Interviewer: The target is the tRNA threonylcarbamoyladenosine biosynthesis protein TsaE, from Clostridia.

Target sequence: MSEVTRFMTHGQEETIALASAVAQMLAPGDTVLLHGDLGAGKSVFARGLGRGLGVTGAMPSPTFVLLIPHEGRVPFYHYDLYRISDPDEFEQAGLDEFIGGDGVAAVEWPEMADLDVEPALTVTIERTDDDDAARVISIVNAGVKGYNPEALSRWRTEA

Starting minibinder: MYLEYIVLVDDPRYGGPVFLRFRIPEDGRPSRAGIELIPSSPPADDEVVERAAERLLAVLREMR

Predicted structure:
């Protein structure tokens, strides 16, 4: 059973900093699966991943663009699957083409396609009742060789 | 060199979502002329393609 590592952030900039540190651990072929309710911070985490991979400029996530490629130190493929109705649409759209290949993929709403890929980090972002700015970020590693949660200790919670 | 984008369009004529793939040169300023549809089967209506491309162009301009 894969171990869950948990982190706490306070505000968007801290979430970006954590995600940027995670990005340093990623290599071509790795995928980050982003779960969380609407407004939980999936797009903020994806932006941090892009920054950590050297992507510059804005990283919008409009739901009608299912795949936006970016250029970093490796290709960075930003998916938003909110509008996908079932797993067959994922394949019909050709979205699987860019996962597991020459770059890193970040996938918002992967549950819409029942997406289950390896190697992947599964990231779940949750609000807290106590602090509107706080986020609990849980990460499960499935085969990402570079993932080192000890390097993320400054954000670690319930260590 | 160019990059590929995948855009979803909801249009009642198709009874469900339409997925359009566009290719766009990596360099230069985003322009409508630079957004090329990769042919689909069945072909999408020209009006639907144009609307999707214009929406994508707005996103590209935001990214720069």
């Amino acid at each position: 059973m894969s171990e869950v590592t948990r982190f706490m952030t306070h505000g968007q900039e801290e979430t970006i900093a954590l995600a940027s540190a995670v990005a340093q651990m990623l290599a071509p072929g790795d995928t980050v699966l982003l779960h969380g309710d609407l407004g939980a911070g999936k797009s903020v985490f994806a932006r941090g991943l892009g920054r950590g991979l050297g992507v510059t400029g804005a990283m919008p996530s409009p739901t009608f663009v299912l795949l936006i490629p970016h250029e970093g130190r490796v290709p960075f493929y930003h998916y938003d699957l909110y509008r996908i109705s079932d797993p067959d649409e994922f394949e019909q759209a050709g979205l699987d083409e860019f996962i597991g290949g020459d770059g890193v993929a970040a996938v918002e709403w992967p549950e819409m396609a029942d997406l289950d890929v390896e190697p992947a980090l599964t990231v779940t972002i949750e609000r807290t009742d106590d602090d509107d700015a706080a986020r609990v970020i849980s990460i499960v590693n499935a085969g990402v060789k570079g993932y080192n949660p000890e390097a993320l200790s400054r954000w670690r919670t319930e260590a | 060199m160019y990059l590929e984008y995948i855009v979803l369009v909801d249009d009642p004529r198709y009874g469900g979502p339409v997925f359009l793939r566009f290719r766009i040169p990596e360099d230069g300023r985003p322009s409508r002329a630079g957004i090329e549809l990769i042919p689909s089967s069945p072909p999408a209506d020209d009006e639907v393609v144009e609307r999707a491309a214009e929406r994508l162009l707005a996103v590209l301009r935001e990214m720069r």

Designer: Every structure and effect here is a prediction, with no binding measurements behind it.

Interviewer: What does L to M at binder position 8 do?

Designer: It ranks better and becomes the incumbent. Like leucine, this strand methionine lies against target L66 and R83 and shares a backbone hydrogen bond with target F64. Binder F19 also gains contact with target Q92. The flexible side chain may fit more comfortably, though its unchanged partners leave that uncertain.

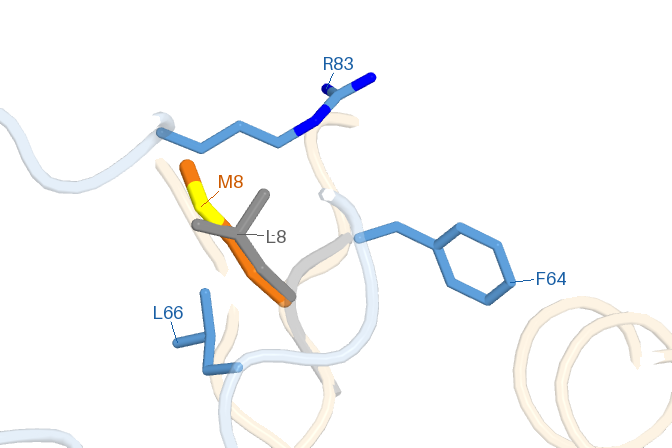
L to M at position 8 near target F64, L66 and R83, with the old side chain gray, the new orange and the target blue. Dashes in these pictures mark polar contacts in a single prediction; the text goes by what most predictions agree on, which may be fewer bonds.

Interviewer: And D to E at position 10?

Designer: The ranking is essentially unchanged, so D10 stays. This loop aspartate has no steady contact in this comparison, and the longer glutamate only grazes target R83.

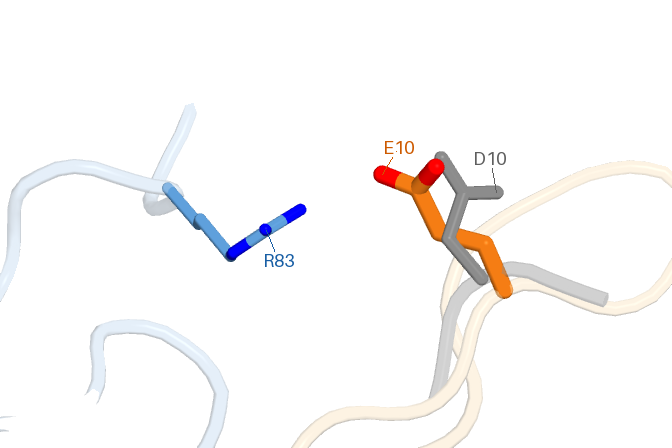
D to E at position 10, with target R83.

Interviewer: Take V to Y at position 7, F to M at 19 and V to I at 59.

Designer: That variant ranks far worse, and cannot be placed reliably. In the incumbent, binder V7 and V59 touch target F64, while binder F19 rests on target L66, I84, E89, Q92 and A93. Crowding or losing the ring could be responsible, but the edits aren't separated.

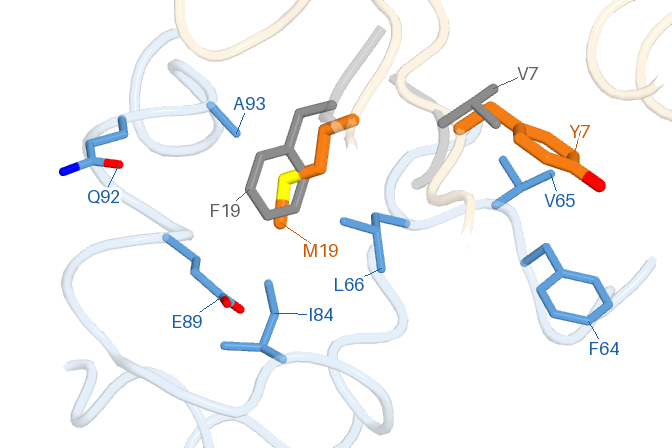
The edits at positions 7 and 19, near target F64, L66 and I84.

Interviewer: How about L to Y at position 3 with F to H at 19?

Designer: Together they are expected to hurt. Both strand residues gain hydrogen bonds, Y3 to target E71 and H19 to target E89. But histidine loses phenylalanine's contacts with target L66, I84 and Q92, suggesting that the polar bonds don't repay the lost hydrophobic packing.

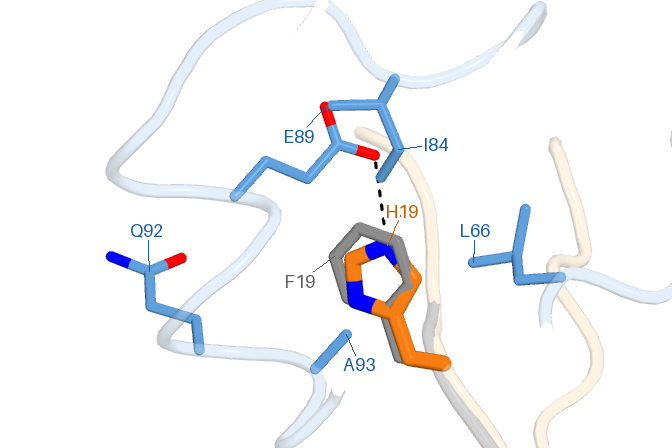
F to H at position 19, with target L66, I84 and E89.

Interviewer: Next, I to A at position 6, E to D at 26 and L to F at 56?

Designer: Far worse in rank, with no trustworthy binding mode. Binder I6 normally pairs its backbone with target L66 and L67 and nestles against both and L95. Binder L56, in the helix, touches target V65, and loop residue E26 sits near the like charge of target E71.

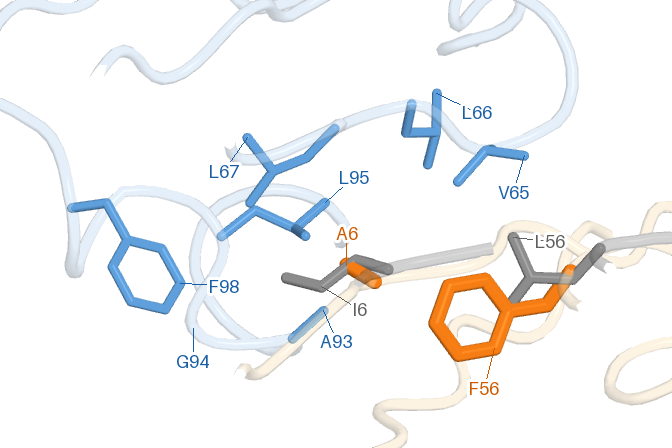
The edits at positions 6 and 56, near target V65, L66, L67 and L95.

Interviewer: And just I to A at position 6 with L to F at 56?

Designer: This also ranks far worse and lacks a reliable placement, so the failure doesn't require the edit at 26. Alanine may leave a hollow among the target's leucines, or phenylalanine may crowd target V65.

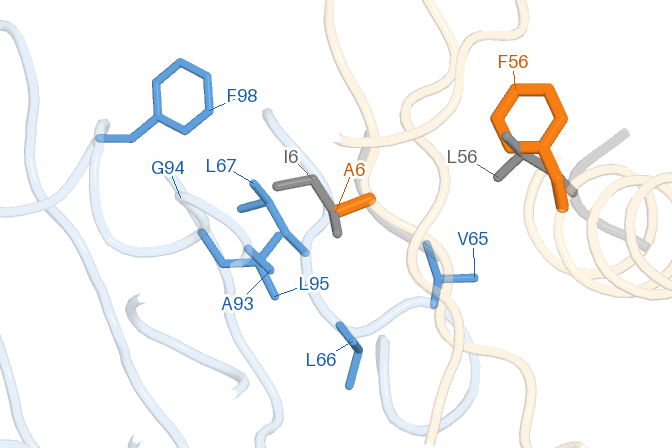
The paired edits at positions 6 and 56, with target V65, L66, L67 and L95.

Interviewer: What about L to W at position 3?

Designer: It ranks about level, and L3 stays. Tryptophan keeps leucine's contacts with target P69 and E71 and adds H70 and P75. There is apparently room for bulk, but little reward.

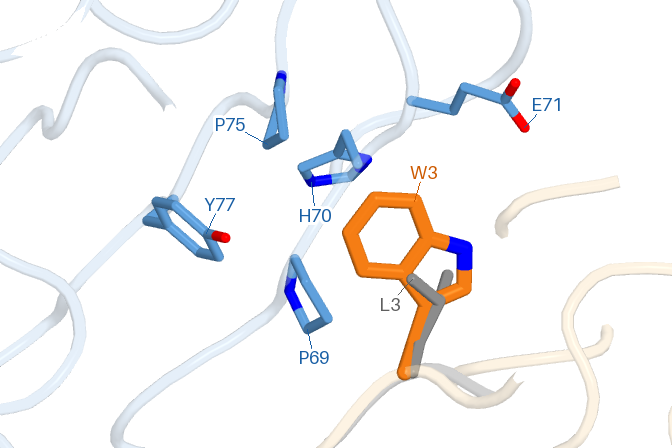
L to W at position 3, with target P69, H70, E71 and P75.

Interviewer: Consider L to E at position 3, I to H at 6 and R to Y at 21.

Designer: A large drop in rank, and the complex is too uncertain to read. Plausibly, E3 repels target E71 and H6 is too polar for the target's leucines. Tyrosine also cannot reproduce binder R21's salt bridge to target E97, and that strand arginine hydrogen-bonds to the target's G94 backbone too. No single edit can be blamed.

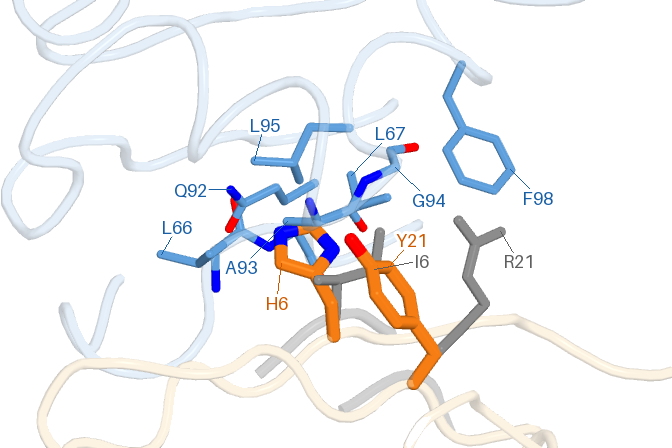
The edits at positions 6 and 21, laid onto the incumbent's pose near target L66, L67, G94 and L95.

Interviewer: Now M to R at position 1, E to A at 26 and A to E at 58?

Designer: These are expected to enhance affinity, and all carry forward. Where methionine had no steady contact, R1 forms a salt bridge with target E71. A26 removes a negative charge near that glutamate, although binder D27 now comes close. Binder position 58 has no lasting contact either way. Better charge matching is a reasonable inference for the group.

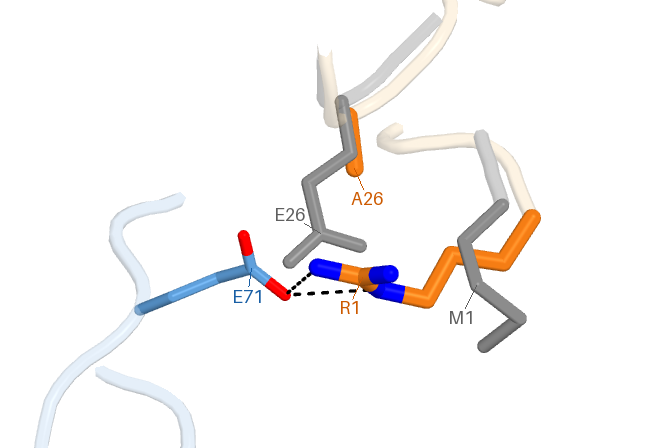
The edits at positions 1 and 26, beside target E71.

Interviewer: Then R to H at position 1, L to V at 3 and E to D at 62?

Designer: The variant ranks much worse. Binder positions 1 and 3 both lose target E71, and the shorter D62 leaves target P60, merely brushing A58. A salt bridge from binder D10 to target R83 also disappears. The small losses may add up.

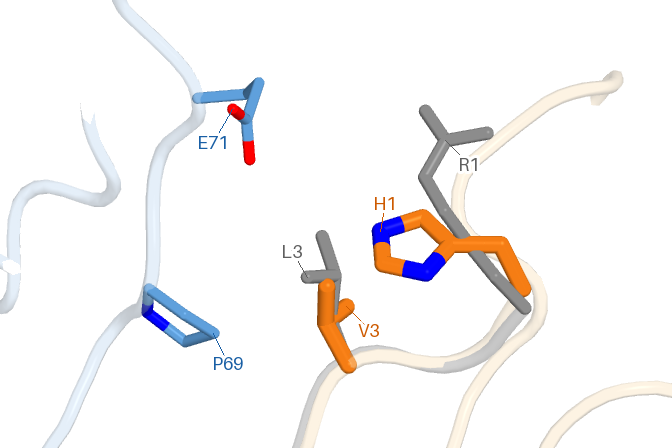
The edits at positions 1 and 3, with target P69 and E71.

Interviewer: What happens with E to G at position 4?

Designer: It is expected to reduce affinity. Glutamate sits near the like charge of target E97, but also leans on target F98. Glycine gives that up, and binder E62 loses target P60. The lost packing, and perhaps a floppier strand, seem to outweigh any electrostatic relief.

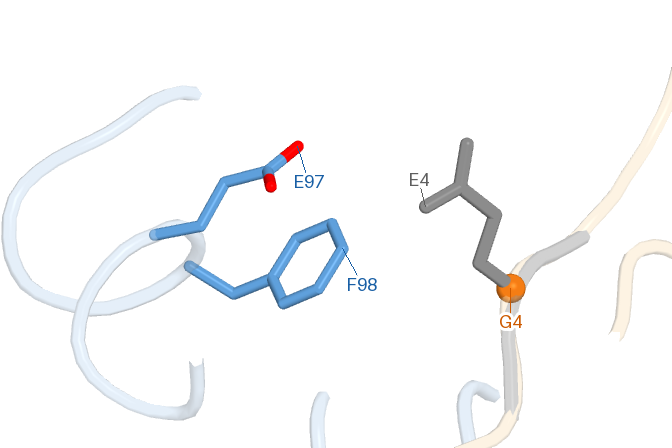
E to G at position 4, with target E97 and F98.

Interviewer: And P to S at position 39 with R to Q at 64?

Designer: The pair is expected to help and joins the incumbent. Neither position contacts the target steadily, before or after. Elsewhere, binder S41 gains hydrogen bonds to target Q92, while binder V7 eases off target F64. Removing proline may let the strand carrying S41 adjust, but neither edit is isolated.

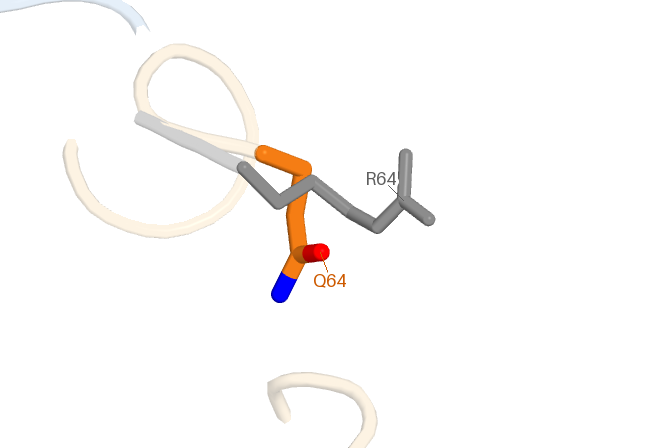
R to Q at position 64, with no target residue close enough to draw.

Interviewer: How do L to I at position 3, Y to A at 5 and V to A at 7 fare?

Designer: They rank far worse. I3 keeps target P69 but loses E71. A5 only skims the target where tyrosine covered I68 and P69, and binder I6 loses side-chain contact with target L66. Position 7 is marginal either way. The strand probably needs more bulk than this.

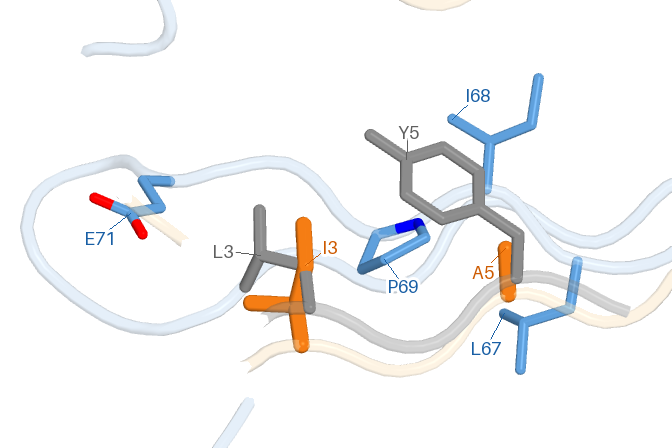
The edits at positions 3 and 5, with target I68, P69 and E71.

Interviewer: R to K at position 1?

Designer: No real change in rank, so R1 stays. Lysine preserves the salt bridge to target E71.

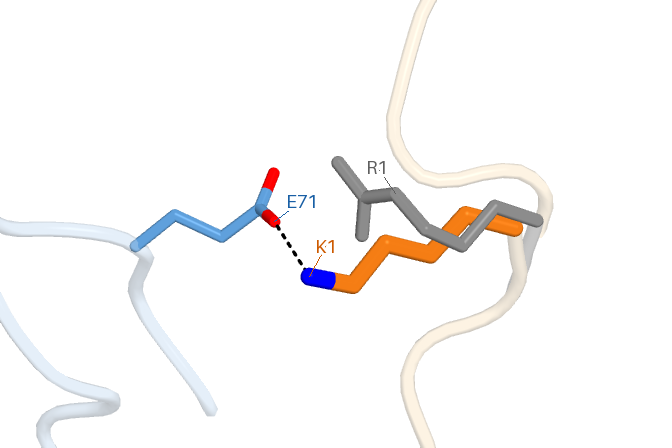
R to K at position 1, with target E71.

Interviewer: And R to H at position 1 alone?

Designer: That ranks about the same too, and isn't kept. A hydrogen bond to target E71 replaces the salt bridge, which therefore looks dispensable. Histidine alone probably doesn't explain the earlier drop alongside V3 and D62.

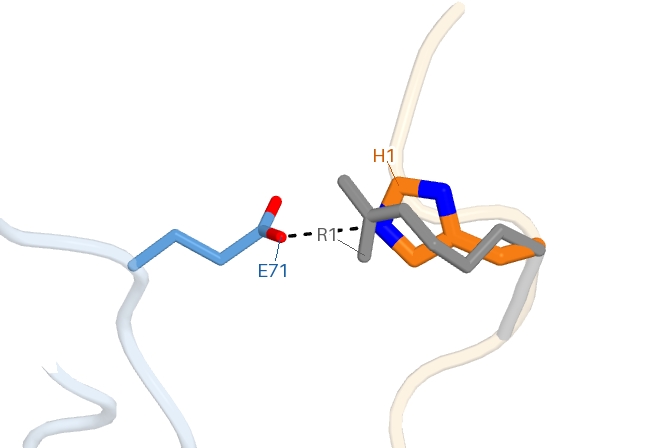
R to H at position 1, beside target E71.

Interviewer: What of R to Y at position 55?

Designer: It ranks roughly even, leaving the incumbent in place. This helix tyrosine keeps target F64, adds V65 and removes a like charge near target R83. However, binder V59 loses target F64, so the effects may cancel.

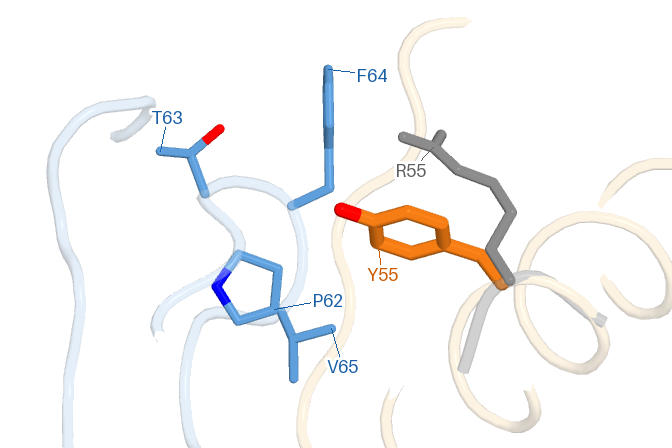
R to Y at position 55, with target F64 and V65.

Interviewer: P to T at position 17?

Designer: Much worse in rank, with no dependable docked structure. Proline only brushes target E89 and Q92, so contacts don't explain it. Its rigidity may shape the loop leading to binder F19.

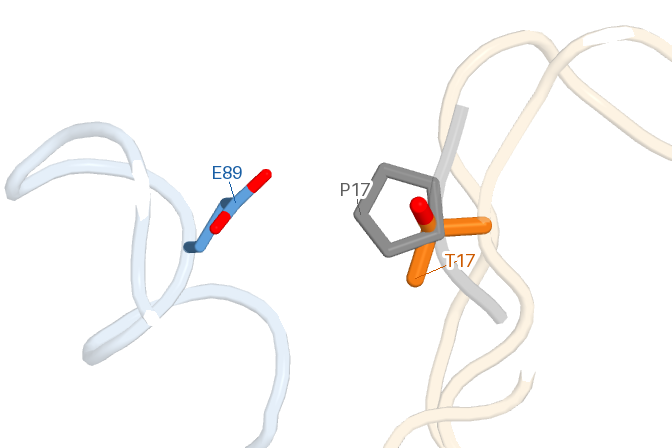
P to T at position 17, with target E89.

Interviewer: And F to Y at position 19, A to S at 26 and V to R at 59?

Designer: That combination ranks far worse. Y19 hydrogen-bonds to target E89 but loses I84 and Q92, and binder S41's bonds to Q92 vanish. R59 trades target P62 and F64 for P60, V65, I68 and a hydrogen bond to the S61 backbone. S26, like alanine, hardly reaches target E71. New polar bonds again seem a poor exchange for the original packing.

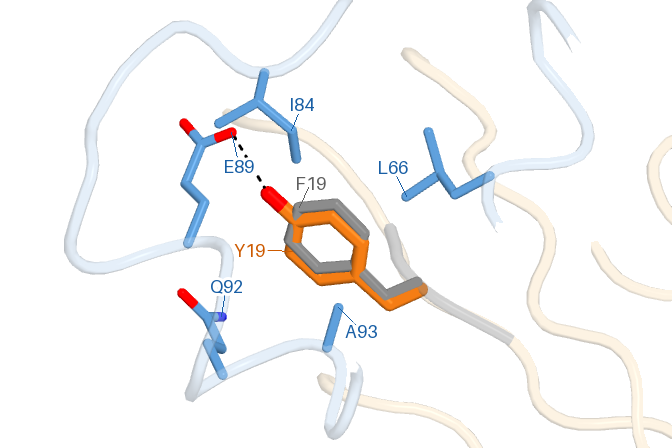
F to Y at position 19, with target L66, I84, E89 and Q92.

Interviewer: Which design ranks best overall?

Designer: The incumbent carrying R1, M8, A26, S39, E58 and Q64. It ranks far better than the start, with a confidently predicted interface.

Final sequence: RYLEYIVMVDDPRYGGPVFLRFRIPADGRPSRAGIELISSSPPADDEVVERAAERLLEVLREMQ

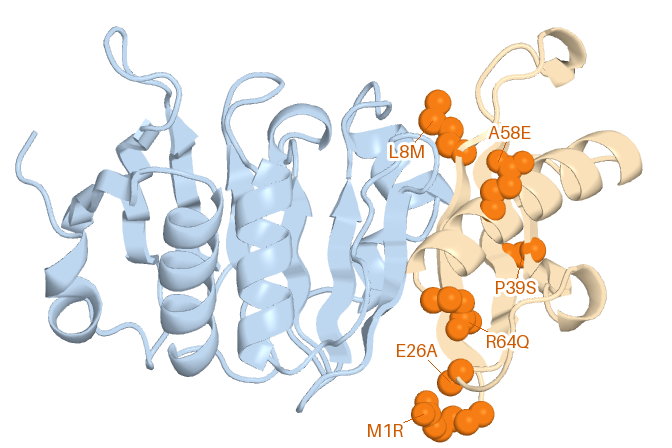
The final complex, target pale blue and binder pale orange, with side chains that differ from the start as orange spheres.

Interviewer: So what does this target want from a binder?

Designer: The predictions favor a strand whose backbone pairs with target F64, L66 and L67, carrying substantial nonpolar or aromatic side chains: binder L3, Y5, I6 and M8. They favor binder F19 over target L66 and I84, and V59 against target P62 and F64, though support for several of these comes from combined edits.

Around that core, the best model has binder R21 meeting target E97, D10 meeting target R83 and S41 bonding to target Q92. Near target E71, binder position 1 accepts R, K or H. The predictions argue against glycine at binder position 4, threonine in place of P17, shrinking the paired strand's side chains, and trading hydrophobic packing for extra hydrogen bonds.